The starting design was a 125-residue nanobody (VHH) modelled against a DUF1033 family protein from Bacillaceae, which it engaged through all three CDRs. Numbering runs sequentially along each chain rather than by an antibody scheme.

Target sequence: MENNWKVIITKSDVEPWWFFENWEEDIEKQWTCPTKEEAVEKFIEELKICKEKYPSIKHKNFTTVAFWNPEEIEFCVACDDDLQIYHGLILMENEKPLLIEGENSLLLEIQKLLKG

Starting design: EVQLVESGGGLVEAGGSLRLSCVASGLTFRDYVMAWFRQVPGQEREFVSHISPHGRYTYYADSVKGRFTISRDNAKNAMYLQMNELKPDDTAVYYCAAIGDLDGDINAASSYDFWGQGTQVTVSS

Predicted complex (target, then binder):
Amino acid sequence: MENNWKVIITKSDVEPWWFFENWEEDIEKQWTCPTKEEAVEKFIEELKICKEKYPSIKHKNFTTVAFWNPEEIEFCVACDDDLQIYHGLILMENEKPLLIEGENSLLLEIQKLLKG
Amino acid sequence: EVQLVESGGGLVEAGGSLRLSCVASGLTFRDYVMAWFRQVPGQEREFVSHISPHGRYTYYADSVKGRFTISRDNAKNAMYLQMNELKPDDTAVYYCAAIGDLDGDINAASSYDFWGQGTQVTVSS
């Protein structure tokens, strides 16, 4: 089995961690990395960029992150509702968010960036 | 206090239709994934359908796909289940459920935090 390491950016009306059917249609960018370390480094790079760009952030388990601007709202006629737009950042291992285990410097850096 | 109140159940002949409603209070409805589950006595609750907070994503159990349509109206704090081509096997108590923060399988009953009291649907042959 080949390992598959990806960093994914999404744009959607839901946070990136729901993985509703056909969620891949919301992907704006993705990078496929040859190693876990390169994927983690890319994820951290994008995390820093997004932290500077968007005022609001929340995450689930550190490797799925939602960024938003409260003013980035789109009216959905079909929904009859205003949609908060979320920009998602995902660190993937083999089609699932990478589960961070153990203690290492990259995990610590991700935690510091997401905790403020 | 969060309350989910189902309505619209009843007795219907096979091949008929019913529309269930679920009205929610005590939560910010548009932030929640909503779902329908059903239960036959002596069995575990069975997933029927779920709908995303703004209604863009829907999903159905194979047994109801093509016959049932889930929808929501966030202005009314309401979710609906249009049930067409009803079969005797659809006989069950139907429950409305809500989840605001995913912890596990979105189609598993154990993932849902809030539940209604249920409405009986009986389909005669």

Binder residues Val33, His50, Ser52, Tyr57, Leu102 and Ile106 gathered around the target's Trp18 and Phe20. Salt bridges joined binder Arg30, Arg56 and Asp101 to target Asp81, Asp13 and Lys60, respectively. All structures and binding effects described here, however plausible, were computed rather than measured.

The first mutant, p.Ser52Thr/p.Asp101Glu, altered a serine lying against target Phe20 and the aspartate paired with target Lys60. For this variant, predicted binding deteriorated sharply. No reliable pose emerged, so even an added methyl group or a longer acidic side chain may have been hard to accommodate.

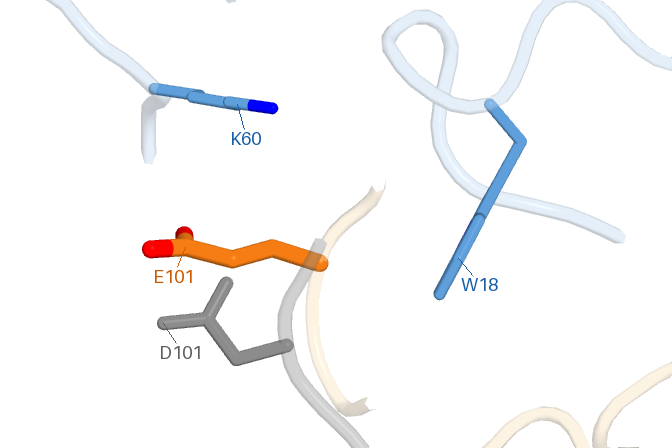
The p.Asp101Glu change near target Trp18 and Lys60, with the old side chain gray, the new one orange and target residues blue. Each close-up shows one of several predicted models, with close polar atoms joined by dashes; the discussion ignores those that don't recur across predictions.

In p.His54Met/p.Tyr57Phe, also made from the starting design, the histidine had touched target Asp13 and Leu83 and hydrogen-bonded to Asp81; the tyrosine had touched target Phe20 and hydrogen-bonded to Asp26. Due to these changes, the modelled interaction was reinforced, and this became the best design so far. Met54 lay against target Cys79, Asp81 and Leu83, while Phe57 stayed on Phe20. Nonpolar packing may have outweighed the two lost hydrogen bonds, which must compete with water.

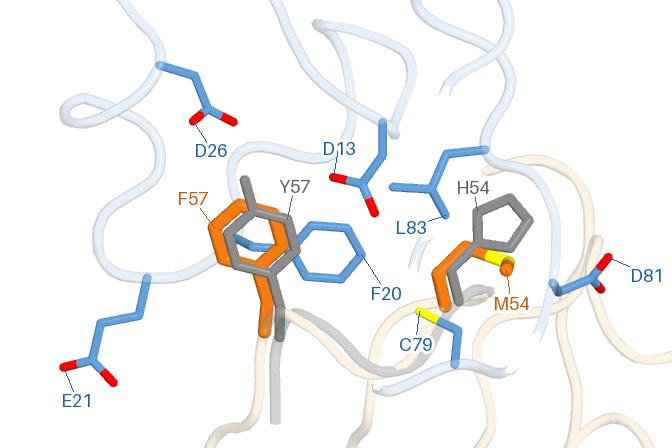
The p.His54Met/p.Tyr57Phe changes with target Asp13, Phe20, Asp26, Cys79, Asp81 and Leu83.

On that background, p.Phe57Met/p.Ile106Gly replaced two residues touching target Phe20, the isoleucine also meeting Trp18. These changes in the binder greatly weakened predicted binding. Met57 reached target Phe20 and Trp23, but Gly106 only grazed Trp18, and binder Val33 left Phe20. New hydrogen bonds from binder Arg56 and Thr58 to target Ser12 and Glu21 apparently could not offset the thinner hydrophobic cover.

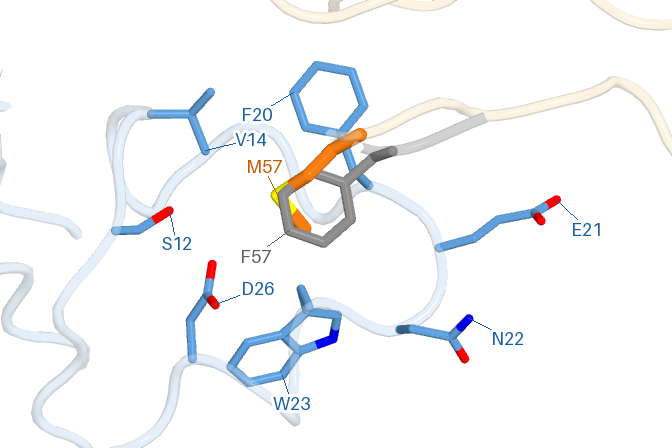
The p.Phe57Met change with target Phe20, Glu21 and Trp23.

The mutant p.Asp105Glu/p.Ser111Thr altered two CDR3 residues without lasting target contacts. For this variant, predicted binding improved, and it became the best design so far, retaining Met54 and Phe57. Neither new residue engaged the target steadily, so their contacts did not explain the gain.

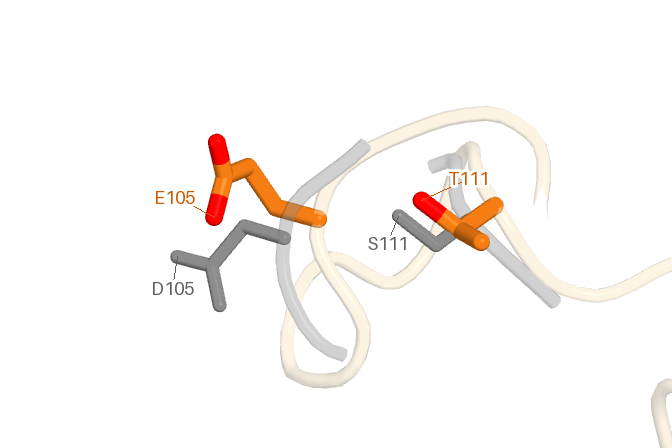
The p.Asp105Glu/p.Ser111Thr changes, with no target residue near enough to draw.

In p.Arg56Lys/p.Leu102Arg, the original arginine had bridged to target Asp13 and Asp26; the leucine had rested on target Trp17 and Trp18, with a backbone hydrogen bond to Lys60. Due to these changes, the modelled interaction was severely undermined. The binder could not be placed reliably. Lysine may span two carboxylates less well, and a charge at position 102 may suit the tryptophans less than leucine did.

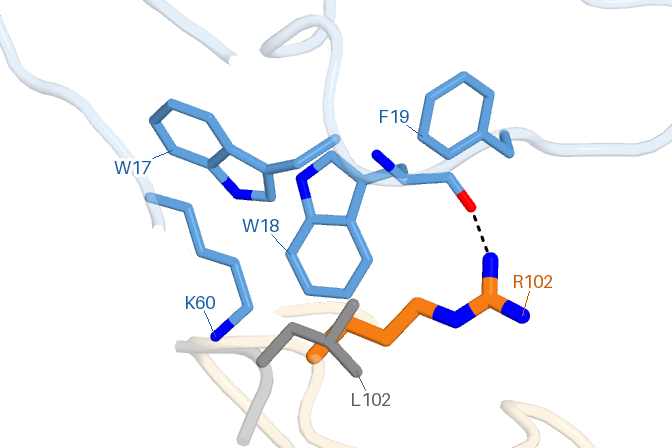
The p.Leu102Arg change with target Trp17, Trp18 and Lys60.

Next, p.Phe57Leu/p.Tyr59Phe altered rings resting on target Phe20 and Glu21, respectively. This CDR2 pair markedly weakened computed binding. Both contacts survived and Leu57 also reached target Val14, but binder Asp101 lost a salt bridge to target Lys58. Removing the ring at 57 or the hydroxyl at 59 may have shifted the fit.

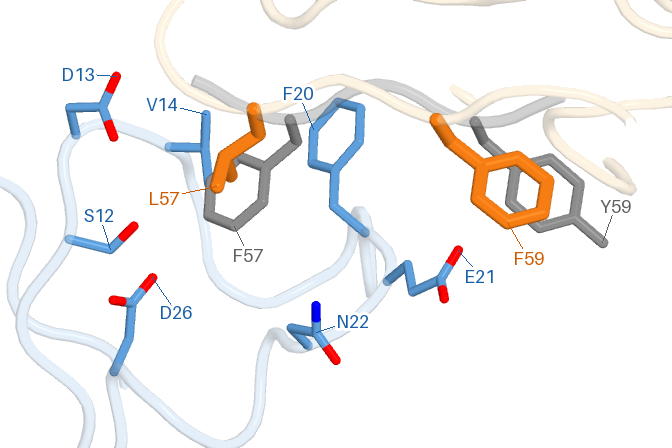
The p.Phe57Leu/p.Tyr59Phe changes with target Val14, Phe20 and Glu21.

The mutant p.Met54Val/p.Leu102Pro replaced the methionine on target Asp81 and Leu83 and the leucine on the target tryptophans. For this variant, predicted binding deteriorated. Pro102 preserved the leucine's contacts, whereas Val54 touched only Leu83. Valine's shorter reach may have mattered, despite new contacts from binder Pro53 and Arg56 to target Val14 and Ser12.

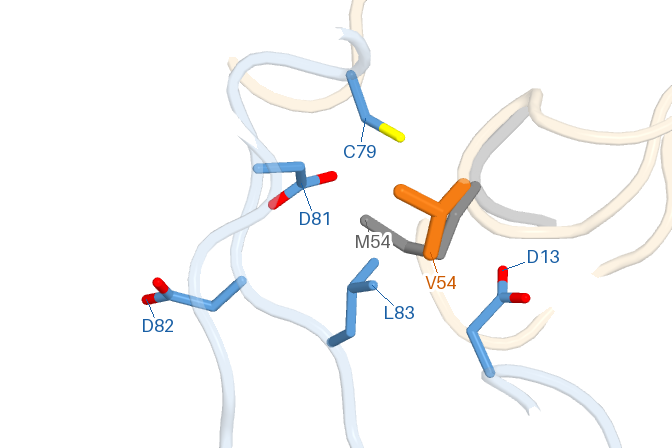
The p.Met54Val change with target Cys79, Asp81 and Leu83.

In p.Ile99Val/p.Leu102Ser, the isoleucine had merely brushed target Trp18, while the leucine had covered Trp17 and Trp18. Due to these changes, the computed interaction was strongly undermined. Val99 remained marginal, Ser102 scarcely reached target Trp17, Trp18 or Lys60, and binder Asp101 lost target Lys58. A small polar residue probably covered the indole rings poorly.

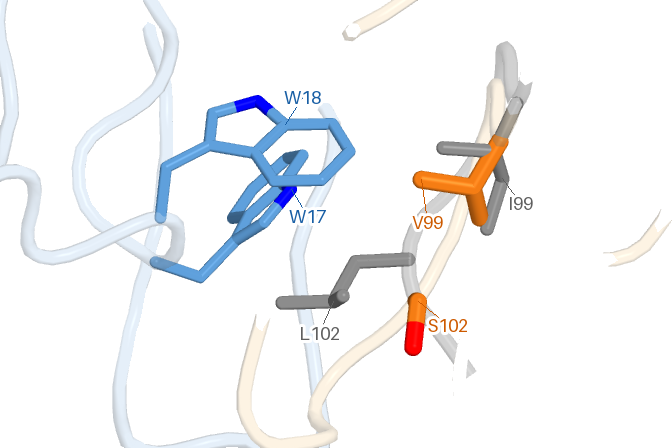
The p.Ile99Val/p.Leu102Ser changes with target Trp17 and Trp18.

The mutant p.Arg56Tyr/p.Gly100Asn replaced the partner of target Asp13 and Asp26 and a glycine skimming target Trp18. These binder changes greatly weakened predicted binding. No dependable pose was found; lost charge pairing or a less accommodating CDR3 backbone could have been responsible.

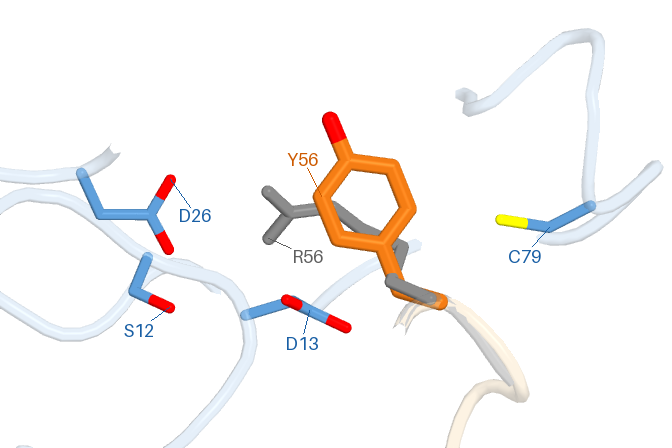
The p.Arg56Tyr change, overlaid on the earlier design's pose, with target Ser12, Asp13 and Asp26.

In p.Arg30Asn/p.Phe57Val, the arginine had paired with target Asp81 and hydrogen-bonded to the Asp82 backbone, and the phenylalanine had met target Phe20. For this variant, predicted binding deteriorated steeply. Its placement was uncertain, but asparagine lacks the charge for that salt bridge, and valine probably offered Phe20 less surface.

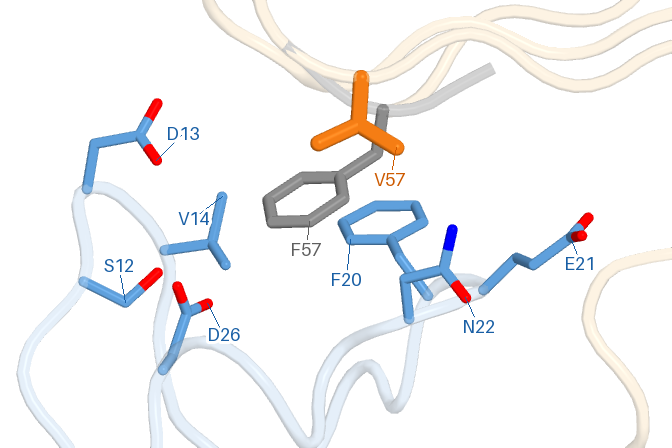
The p.Phe57Val change with target Val14, Phe20 and Asp26.

The mutant p.Arg30Asn/p.Ser52Val again replaced the partner of target Asp81, now with the serine beside target Phe20. Due to this pair, the modelled interaction was heavily undermined. No trustworthy pose resulted. Charge loss at 30 or crowding by a branched side chain at 52 were both possible causes.

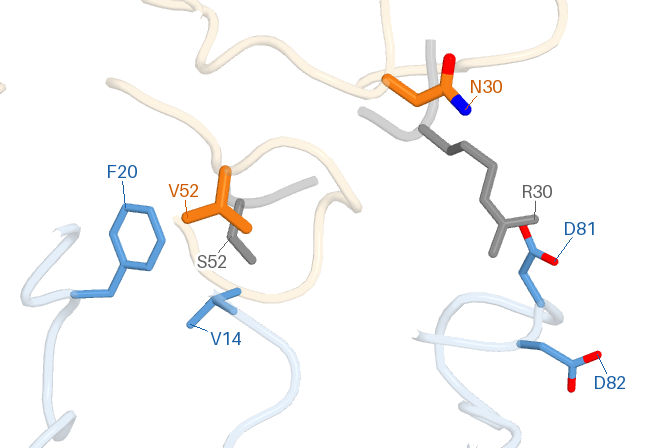
The p.Arg30Asn/p.Ser52Val changes with target Val14, Phe20, Asp81 and Asp82.

In p.Pro53Leu/p.Leu102Phe, the proline had lightly touched target Val14 and Phe20, and the leucine had engaged target Trp17, Trp18 and Lys60. These bulkier substitutions weakened predicted binding considerably. Both new residues met Trp18, but position 102 lost Trp17 and its hydrogen bond to Lys60, suggesting that the loops sat differently.

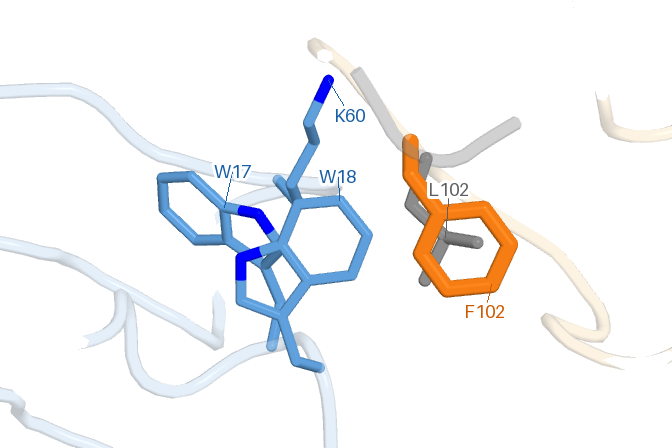
The p.Leu102Phe change with target Trp17, Trp18 and Lys60.

The mutant p.Phe57Asp/p.Leu102Tyr altered the residues on target Phe20 and on the target tryptophans. For this variant, computed binding deteriorated greatly. Tyr102 kept the leucine's contacts, while Asp57 still touched Phe20 but lay near target Asp13. Binder Arg56 lost target Asp26, and binder Val33 lost Phe20, consistent with repulsion disturbing this acidic region.

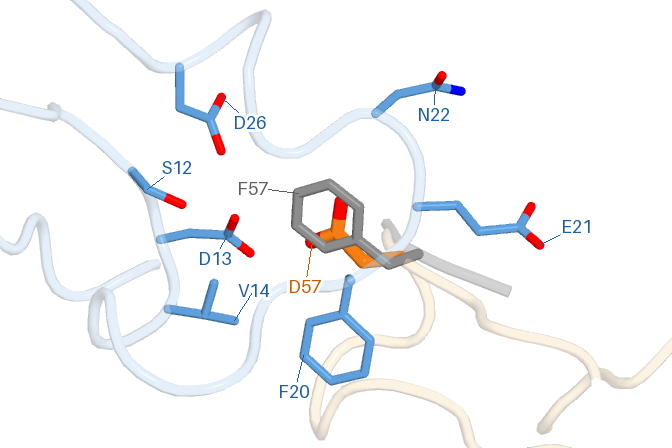
The p.Phe57Asp change with target Asp13, Phe20 and Asp26.

In p.Val33Asp/p.Leu102Pro, the valine had contacted target Trp18 and Phe20, and the leucine target Trp17, Trp18 and Lys60. Due to these changes, the predicted interaction was severely undermined, and the pose was unresolved. Because Pro102 had retained its contacts in an earlier mutant, a carboxylate against the aromatic rings seemed the likelier cause, although it was not tested alone.

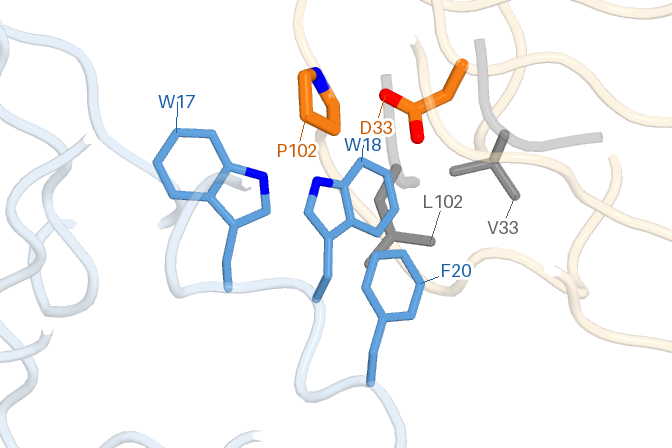
The p.Val33Asp/p.Leu102Pro changes with target Trp17, Trp18 and Phe20.

The mutant p.Met54Phe/p.Phe57Arg replaced the residues lying on target Asp81 and Leu83 and on target Phe20. These CDR2 changes sharply weakened modelled binding. Phe54 kept only Leu83. Arg57 touched Phe20, hydrogen-bonded to target Ser12 and bridged to target Asp13 and Asp26, but binder Arg56 lost both those bridges, and binder Asp101 lost target Lys58. The new arginine seemingly displaced its neighbour instead of adding to it.

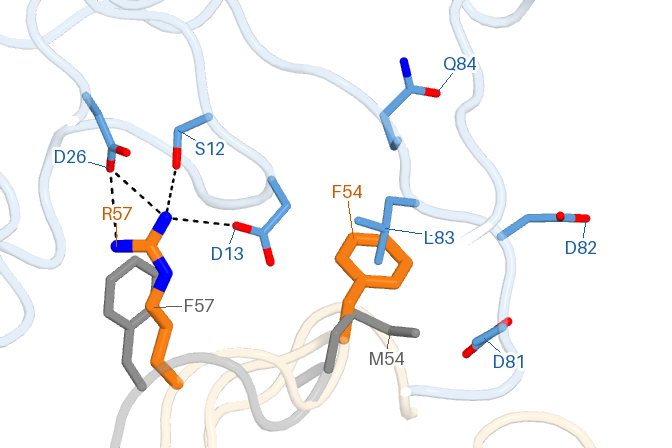
The p.Met54Phe/p.Phe57Arg changes with target Ser12, Asp13, Asp26, Asp81 and Leu83.

In p.Ile99Thr/p.Leu102Ser, the isoleucine had grazed target Trp18, and the leucine had met target Trp17, Trp18 and Lys60. For this variant, predicted binding deteriorated markedly. Both new residues touched Trp18, but position 102 lost Trp17 and Lys60, and binder Asp101 lost target Lys58. Added contacts with target Ser12 and Val14 apparently did not make up for the looser CDR3.

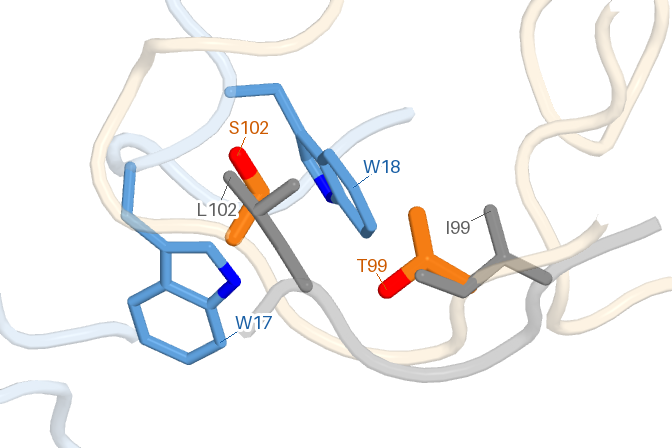
The p.Ile99Thr/p.Leu102Ser changes with target Trp17 and Trp18.

The best design overall carried p.His54Met/p.Tyr57Phe/p.Asp105Glu/p.Ser111Thr. Its predicted binding was far better than that of the starting design, and its interface was modelled with moderate confidence.

Final design: EVQLVESGGGLVEAGGSLRLSCVASGLTFRDYVMAWFRQVPGQEREFVSHISPMGRFTYYADSVKGRFTISRDNAKNAMYLQMNELKPDDTAVYYCAAIGDLDGEINAASTYDFWGQGTQVTVSS

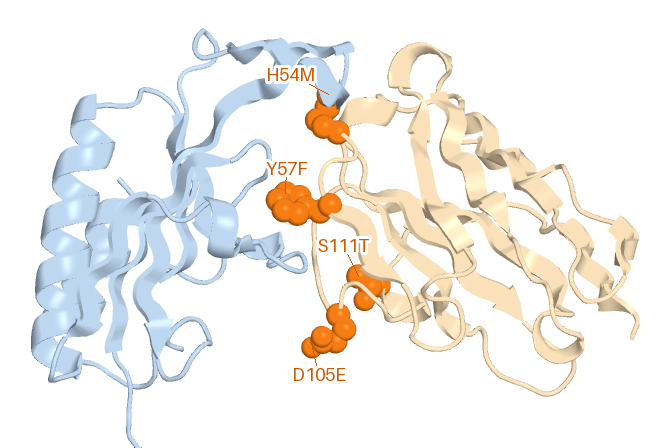
The whole final complex, with the target pale blue, the binder pale orange and side chains differing from the start as orange spheres.

Because changes always came in pairs, preferences at single positions remained inferences. The predictions favored a binder covering target Trp17, Trp18 and Phe20 with aliphatic Val33, Leu102 and Ile106 and aromatic Phe57, supported by His50 and a small Ser52. They also favored flexible Met54 against target Asp81 and Leu83, and complementary charges around the hydrophobic patch: Arg30 for target Asp81, Arg56 for target Asp13 and Asp26, and Asp101 for target Lys58 and Lys60. Binder Glu105 and Thr111 were favored together despite making no steady contact. The predictions disfavored mutants that placed an acid at binder position 33 or 57, branched the side chain at 52, stripped it from 106, or replaced Arg30, Arg56, Phe57 or Leu102, even when new contacts appeared elsewhere.